# Substitutions in a minibinder against ferredoxin-thioredoxin reductase

The target was the catalytic chain of ferredoxin-thioredoxin reductase: MIESYSDSFVAMKKFAETYAKRTNTFFCNDLSITQIVLEGLAKHKDEYGAPLCPCRHYDDKSEEVASTYWNCPCVPMRERKECHCMLFLTKDNEFAGSSQTL

The starting minibinder had 79 residues: SLKKEEAKAKRIVAELKRNKYKKISKKDEEALKNFIRFVFIEDDGDSEKLVELVVEMFESYFKNGNLKALVDMIEPLLQ

Modelled complex:
Amino acid sequence: MIESYSDSFVAMKKFAETYAKRTNTFFCNDLSITQIVLEGLAKHKDEYGAPLCPCRHYDDKSEEVASTYWNCPCVPMRERKECHCMLFLTKDNEFAGSSQTL
Amino acid sequence: SLKKEEAKAKRIVAELKRNKYKKISKKDEEALKNFIRFVFIEDDGDSEKLVELVVEMFESYFKNGNLKALVDMIEPLLQ
């Protein structure tokens, strides 16, 4: 149990749990991936003002935040339920677990 | 209640689509923020501070004026 989670991490966790339920998607069958992704999202929110996807390379993260395309939930996730970080997975995805809570 | 706030959000989303995402009034902006608050508060010990931090995640959509992205993010939350 991680007791020193930042406020941003706790907010990201709450967002992700609710969003997964509302979109009928599931966390990875390896929840350590879920935790790493949420930590990355929280770090980007703290540093750049928005939860920019942590699983991509960006030349200029502030510019990417302004565009909103890769701000979680990113455009591929919003439009196609296609999360490249494996945070939100459809039930038919081979990496999808059964959990929507961390 | 969530049903009341959801009905407001649905109406606002429909209006944004009709006006081709050109602008949103301050009243409607606050109504969408209230909808987001109700969606993410589950009365299981969530503090007002936690819920406001969740709302902050959506602030970039309002501040950057990308109303289509805002609608695209909100629509999956509508029941």

The site ran along a target helix, where A11, M12, F15 and Y19 offered nonpolar surface among the charged D7, K14 and R22. It extended to target K45, T68, P73 and R78.

All structures and binding changes here were computed, not observed in experiments. Each design was built on, and compared with, the best one so far, called the baseline.

## F40D and L77M

Binder F40, in helix 2, lay against target F15 and T18 and made a backbone hydrogen bond to K14. L77, in helix 4, touched target Y19 and R22. Relative to the start, F40D with L77M greatly weakened the predicted association. The complex could not be modelled reliably, leaving no contacts to interpret.

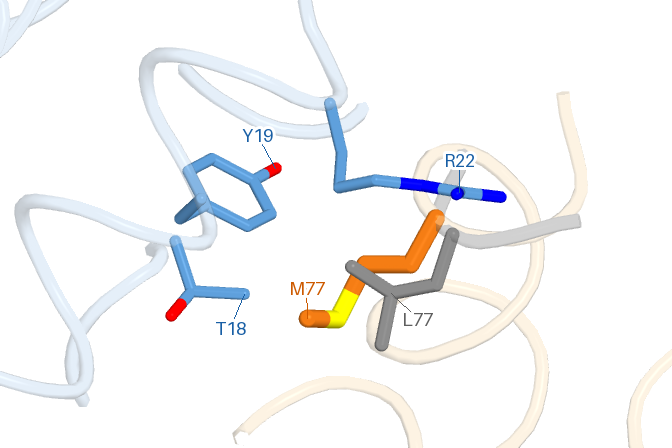
L77M beside target T18, Y19 and R22, with the old side chain gray, the new one orange and target residues blue. These views use one predicted model apiece and draw its polar contacts as dashes; some don't hold up in repeat predictions, and the text doesn't count them.

## S60P and A69D

Binder S60 (helix 3) and A69 (helix 4) only grazed the target around T68. Together, S60P and A69D tightened predicted binding and were carried forward. P60 remained peripheral, whereas D69 hydrogen-bonded to target T68 and formed a salt bridge with R78, making charge pairing the likelier source of the gain.

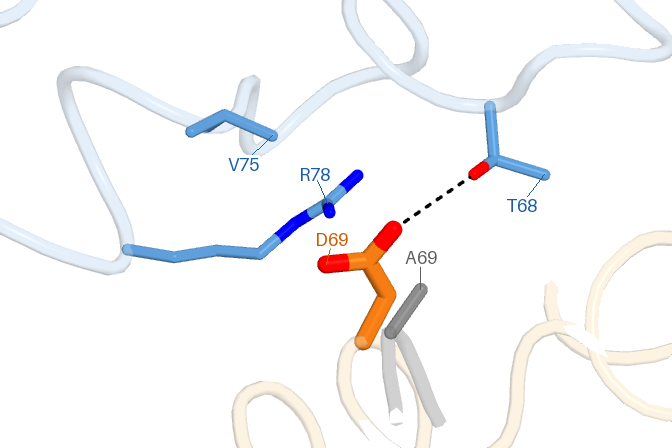
A69D near target T68, V75 and R78.

## D46L and V51A

Binder loop residue D46 formed a salt bridge with target K14, while V51, in helix 3, had no stable partner. The D46L/V51A variant showed improved predicted binding and became the baseline. L46 rested against K14, perhaps suiting the lysine's hydrocarbon stem, and A51 stayed off the interface. Binder D43 also gained a salt bridge to target R22, and D44 a hydrogen bond to target T18.

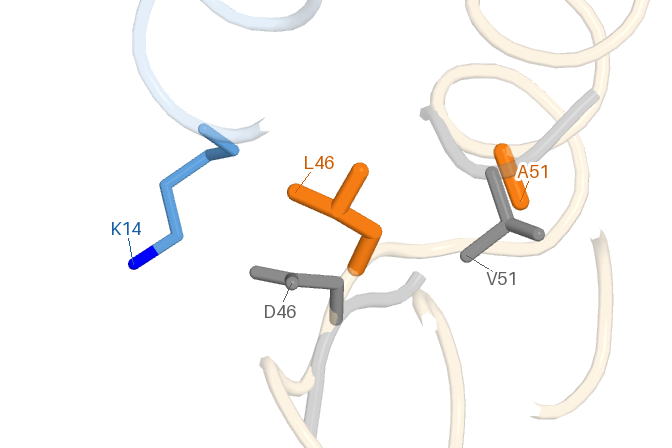
D46L and V51A, shown with target K14.

## F40G and P76D

Binder F40 covered target F15 and T18, and P76, in helix 4, met target Y19 and T23. With F40G and P76D, the modelled interaction lost much of its strength. D76 kept both partners and hydrogen-bonded to Y19, but G40 made no lasting contact, suggesting that the missing ring was costly.

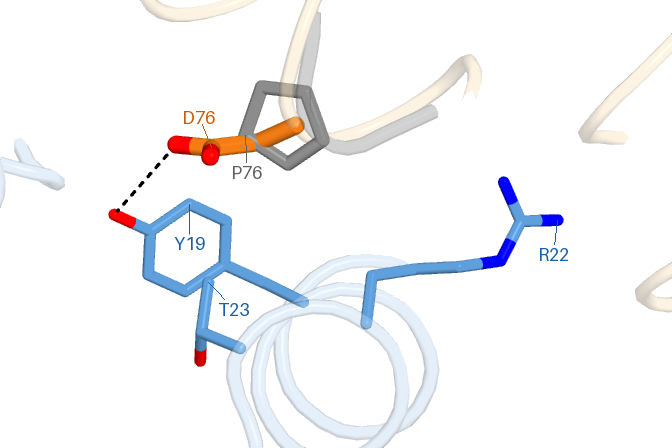
P76D beside target Y19, R22 and T23.

## L50E and D69A

Binder L50, in helix 3, lay against target D7, and D69 paired with target R78. Relative to the baseline, L50E with D69A weakened the computed association. E50 touched target V10 but brought negative charge near D7, and A69 could not form the salt bridge. Either change may have hurt.

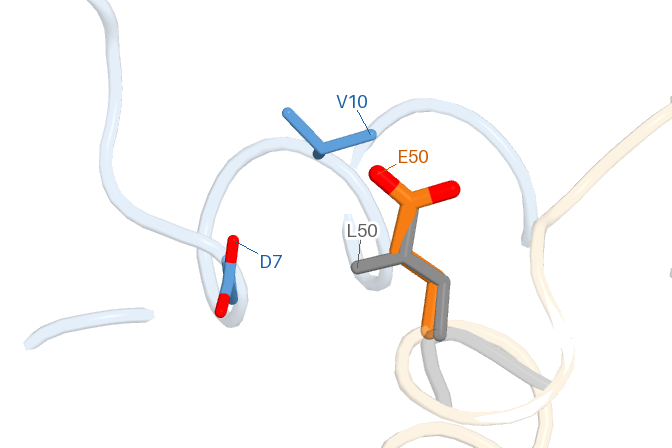
L50E near target D7 and V10.

## D69A and P76G

Binder D69 bridged to target R78, while P76 sat against target Y19 and T23. Introducing D69A and P76G loosened predicted binding sharply. Both small replacements scarcely reached those partners, and glycine's flexibility may also have destabilized helix 4.

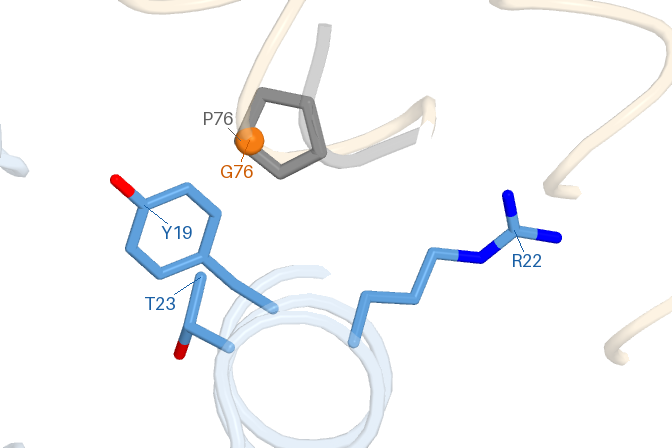
P76G with target Y19, R22 and T23.

## L53F and F58E

In binder helix 3, L53 contacted target D7, A11 and K45, and F58 met target F15. The L53F/F58E variant showed greatly reduced binding in the model. F53 added target S8 but lost the backbone hydrogen bond to K45. E58 left F15, probably because a carboxylate is a poor partner for an aromatic face.

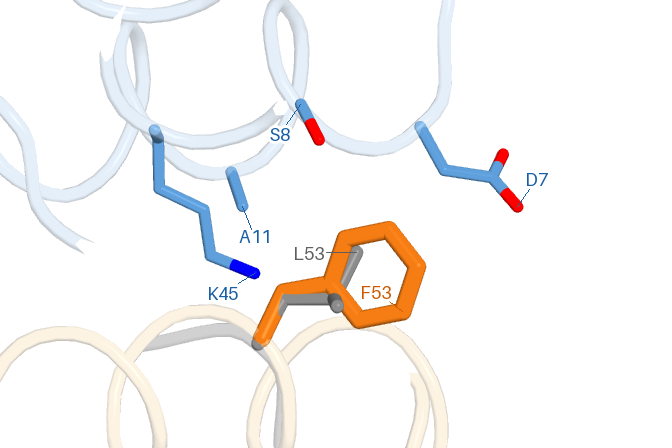
L53F among target D7, S8, A11 and K45.

## L50K and Y61T

Binder L50 touched target D7; Y61, also in helix 3, leaned on target T68 and hydrogen-bonded to R78. With L50K and Y61T, the predicted interaction lost strength. K50 formed a salt bridge with D7, but this apparently could not compensate for the shorter T61, which lost R78 and only brushed T68.

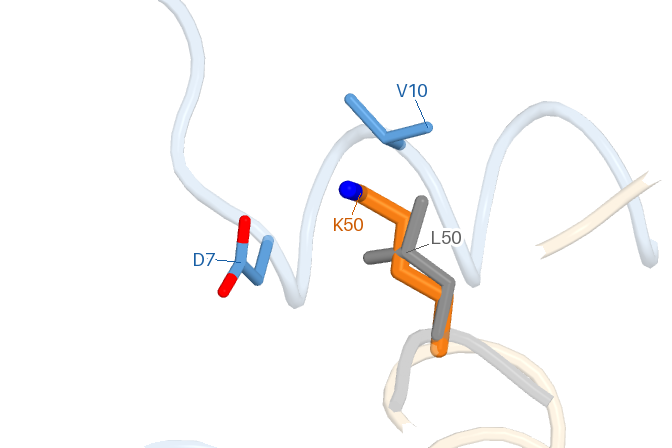
L50K beside target D7 and V10.

## L53Y and L77F

Binder L53 and L77 made backbone hydrogen bonds to target K45 and R22, respectively. Relative to the baseline, L53Y with L77F weakened the modelled association. Y53 lost its bond but reached target S8, while F77 kept its bond and added target F15, T18 and Y19. These broader contacts did not readily explain the decline.

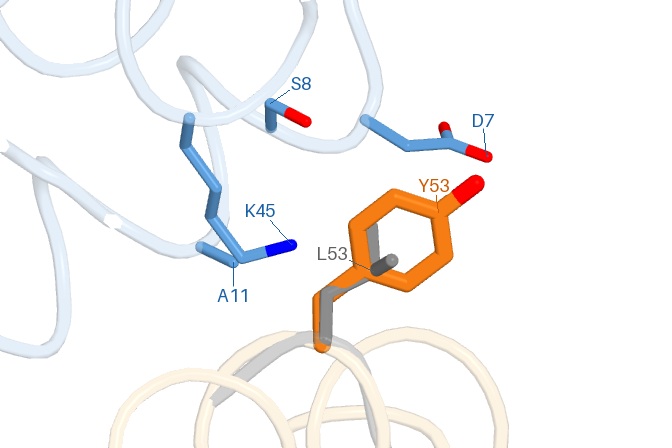
L53Y with target D7, S8, A11 and K45.

## P60S and M73W

Binder P60 skimmed the target, and M73, in helix 4, rested on target P73 and R78. Engineered into the baseline, P60S and M73W loosened predicted binding considerably. S60 stayed peripheral. W73 exchanged R78 for target F15, which binder F58 no longer touched, so the bulky indole may have crowded out its neighbor.

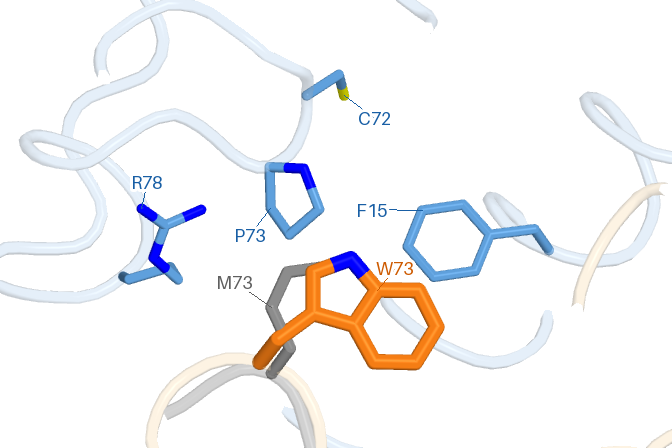
M73W among target F15, C72, P73 and R78.

## M57W and P76I

Binder M57, in helix 3, nestled among target M12, F15, K45 and P51, while P76 met target Y19 and T23. The M57W/P76I variant showed much poorer computed binding. I76 added target R22, but W57 lost K45, and binder L53 and V54 both came off target A11. Tryptophan may have been too large to let helix 3 settle.

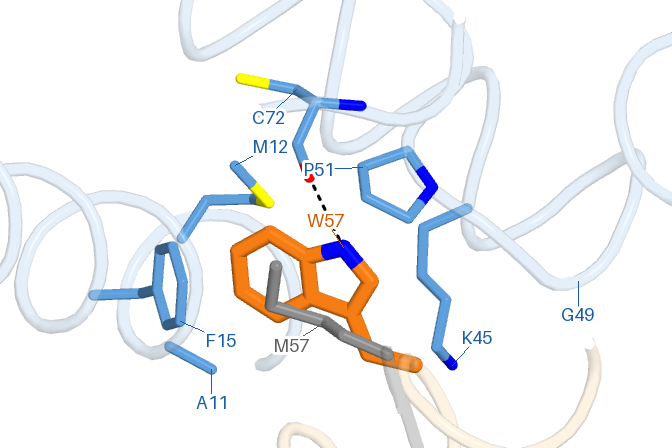
M57W amid target residues including M12, F15, K45 and P51.

## L50D and L77W

Binder L50 contacted target D7, and L77 made its backbone hydrogen bond to target R22. With L50D and L77W, the predicted interaction became far weaker. D50 put like charges together at D7. W77 spread onto target F15 and T18, while binder F58 lost F15 and Y61 lost target R78. Repulsion and crowding were both plausible causes.

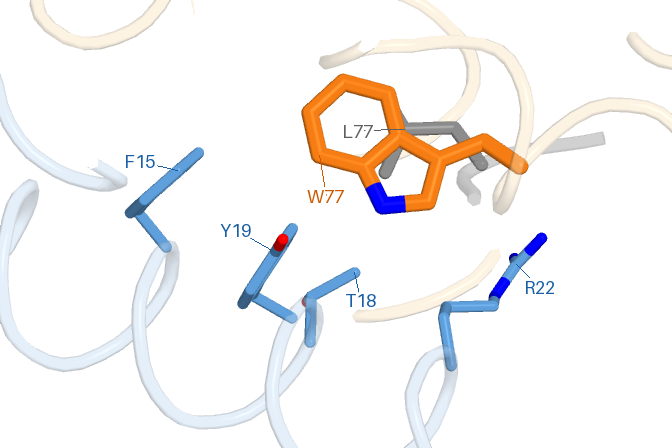
L77W near target F15, T18, Y19 and R22.

## F40V and P76T

Binder F40 lay over target F15 and T18, and P76 over target Y19 and T23. Relative to the baseline, F40V with P76T weakened the predicted association. V40 only grazed T18, and T76 retained Y19 alone, so reduced nonpolar coverage was a likely reason.

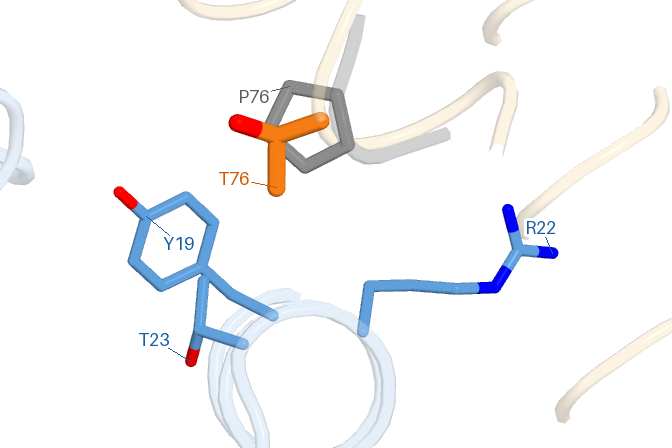
P76T beside target Y19, R22 and T23.

## P60Y and D69Y

Binder P60 made only glancing contacts, whereas D69 paired with target R78. Introducing P60Y and D69Y greatly loosened modelled binding. Y60 reached target V65, A66 and T68, hydrogen-bonding to the A66 backbone, and Y69 lay against target T68, V75 and R78. The added surface apparently could not replace the salt bridge.

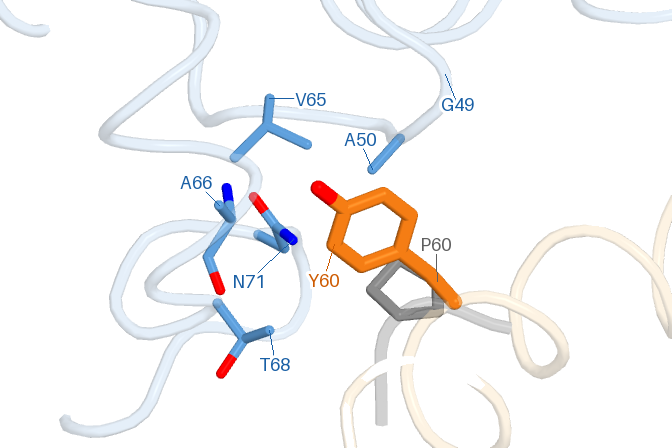
P60Y near target residues including V65, A66 and T68.

## D44E and N64Y

Binder D44, in helix 2, touched target K14 and hydrogen-bonded to T18; N64, in helix 3, hardly reached target A66. The D44E/N64Y variant showed improved predicted binding and became the baseline. E44 kept those contacts and also rested against T18, while Y64 settled on A66. Longer reach may have helped at either position.

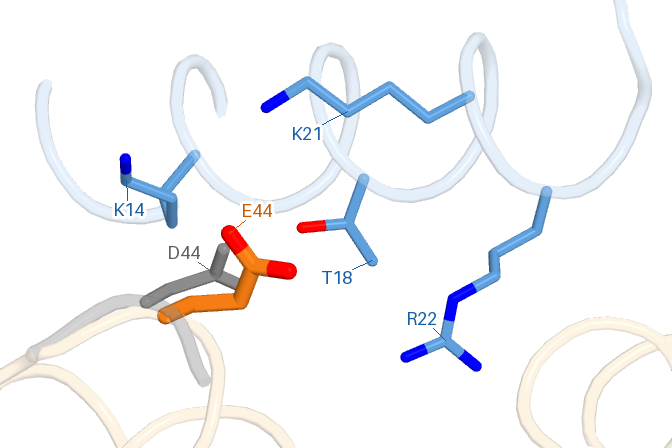
D44E with target K14, T18, K21 and R22.

## M57S and L77Q

Binder M57 sat among target M12, F15, K45 and P51, and L77 made a backbone hydrogen bond to target R22. With M57S and L77Q, the computed interaction lost considerable strength. S57 kept only P51, and Q77 lost the bond. Serine probably left a nonpolar hollow unfilled.

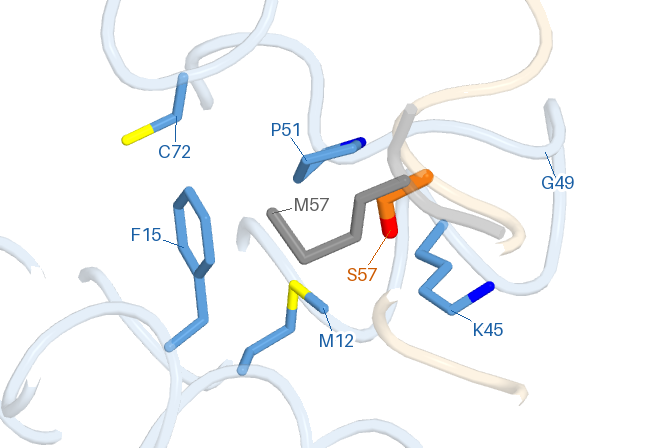
M57S amid target residues including M12, F15, K45 and P51.

## K49N and M73D

Binder K49, in helix 3, formed a salt bridge with target D7, and M73 touched target P73 and R78. K49N with M73D left the predicted association about the same, and the baseline was retained. N49 lost the bridge and binder D73 kept only target P73. The lost contacts were perhaps dispensable, or offset as binder Y61 settled back against R78.

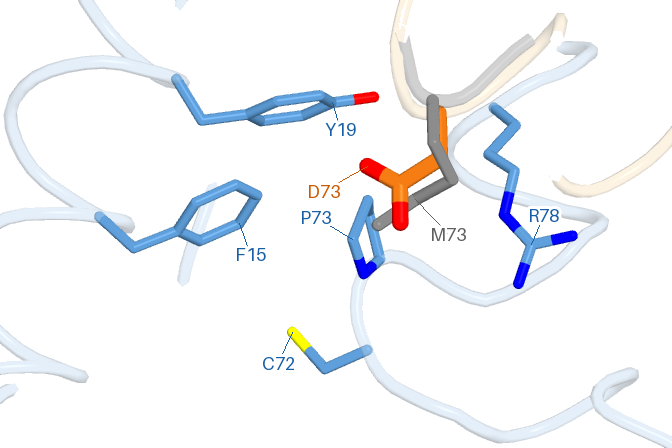
M73D among target F15, Y19, C72, P73 and R78.

## E44L and M73Y

Binder E44 hydrogen-bonded to target T18, while M73 met target P73 and R78. Engineered into the baseline, E44L and M73Y loosened predicted binding sharply. L44 stayed against target K14 and T18 without the bond. Y73 reached target F15 and Y19 as binder F58 lost F15, suggesting the same crowding as with tryptophan.

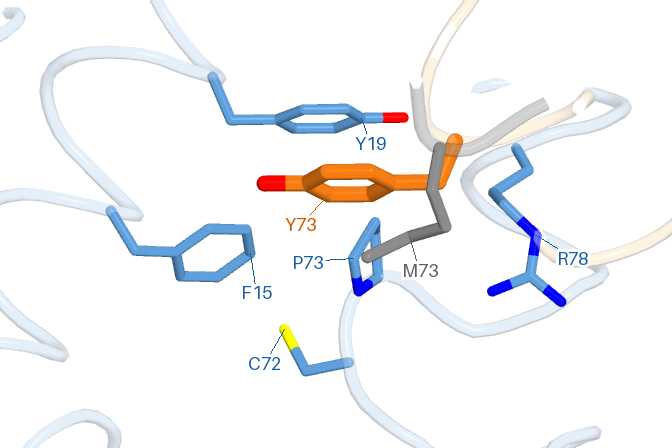
M73Y among target F15, Y19, C72, P73 and R78.

## What the target wants from a binder

The best design combined D44E, D46L, V51A, S60P, N64Y and A69D, and was predicted to bind far better than the start: SLKKEEAKAKRIVAELKRNKYKKISKKDEEALKNFIRFVFIEDEGLSEKLAELVVEMFEPYFKYGNLKDLVDMIEPLLQ

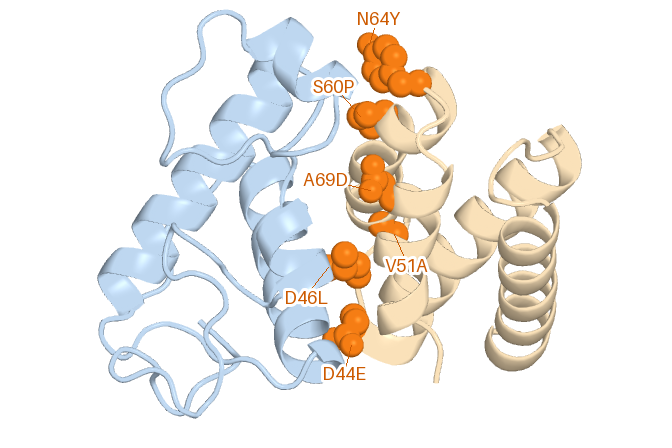
The final complex, with the target pale blue, the binder pale orange and side chains that differ from the start as orange spheres.

Because substitutions came in pairs, preferences at single positions remain inferences. The predictions favored a closely fitted nonpolar center: aromatic F40 and F58 and flexible M57 around target F15, L53 against target A11, and P76 and L77 near target Y19 and R22.

Around that center, they favored an acid at binder position 69 and tyrosine at 61 for target R78, glutamate at 44 for target T18, and leucine at 46 and tyrosine at 64 to cover target K14 and A66.

They disfavored shrinking or charging the central aromatics, placing either charge at binder position 50, replacing binder P76, and putting large rings at 53, 57, 73 or 77. Side chains that touched more of the target often accompanied weaker predicted binding, especially when existing contacts were lost.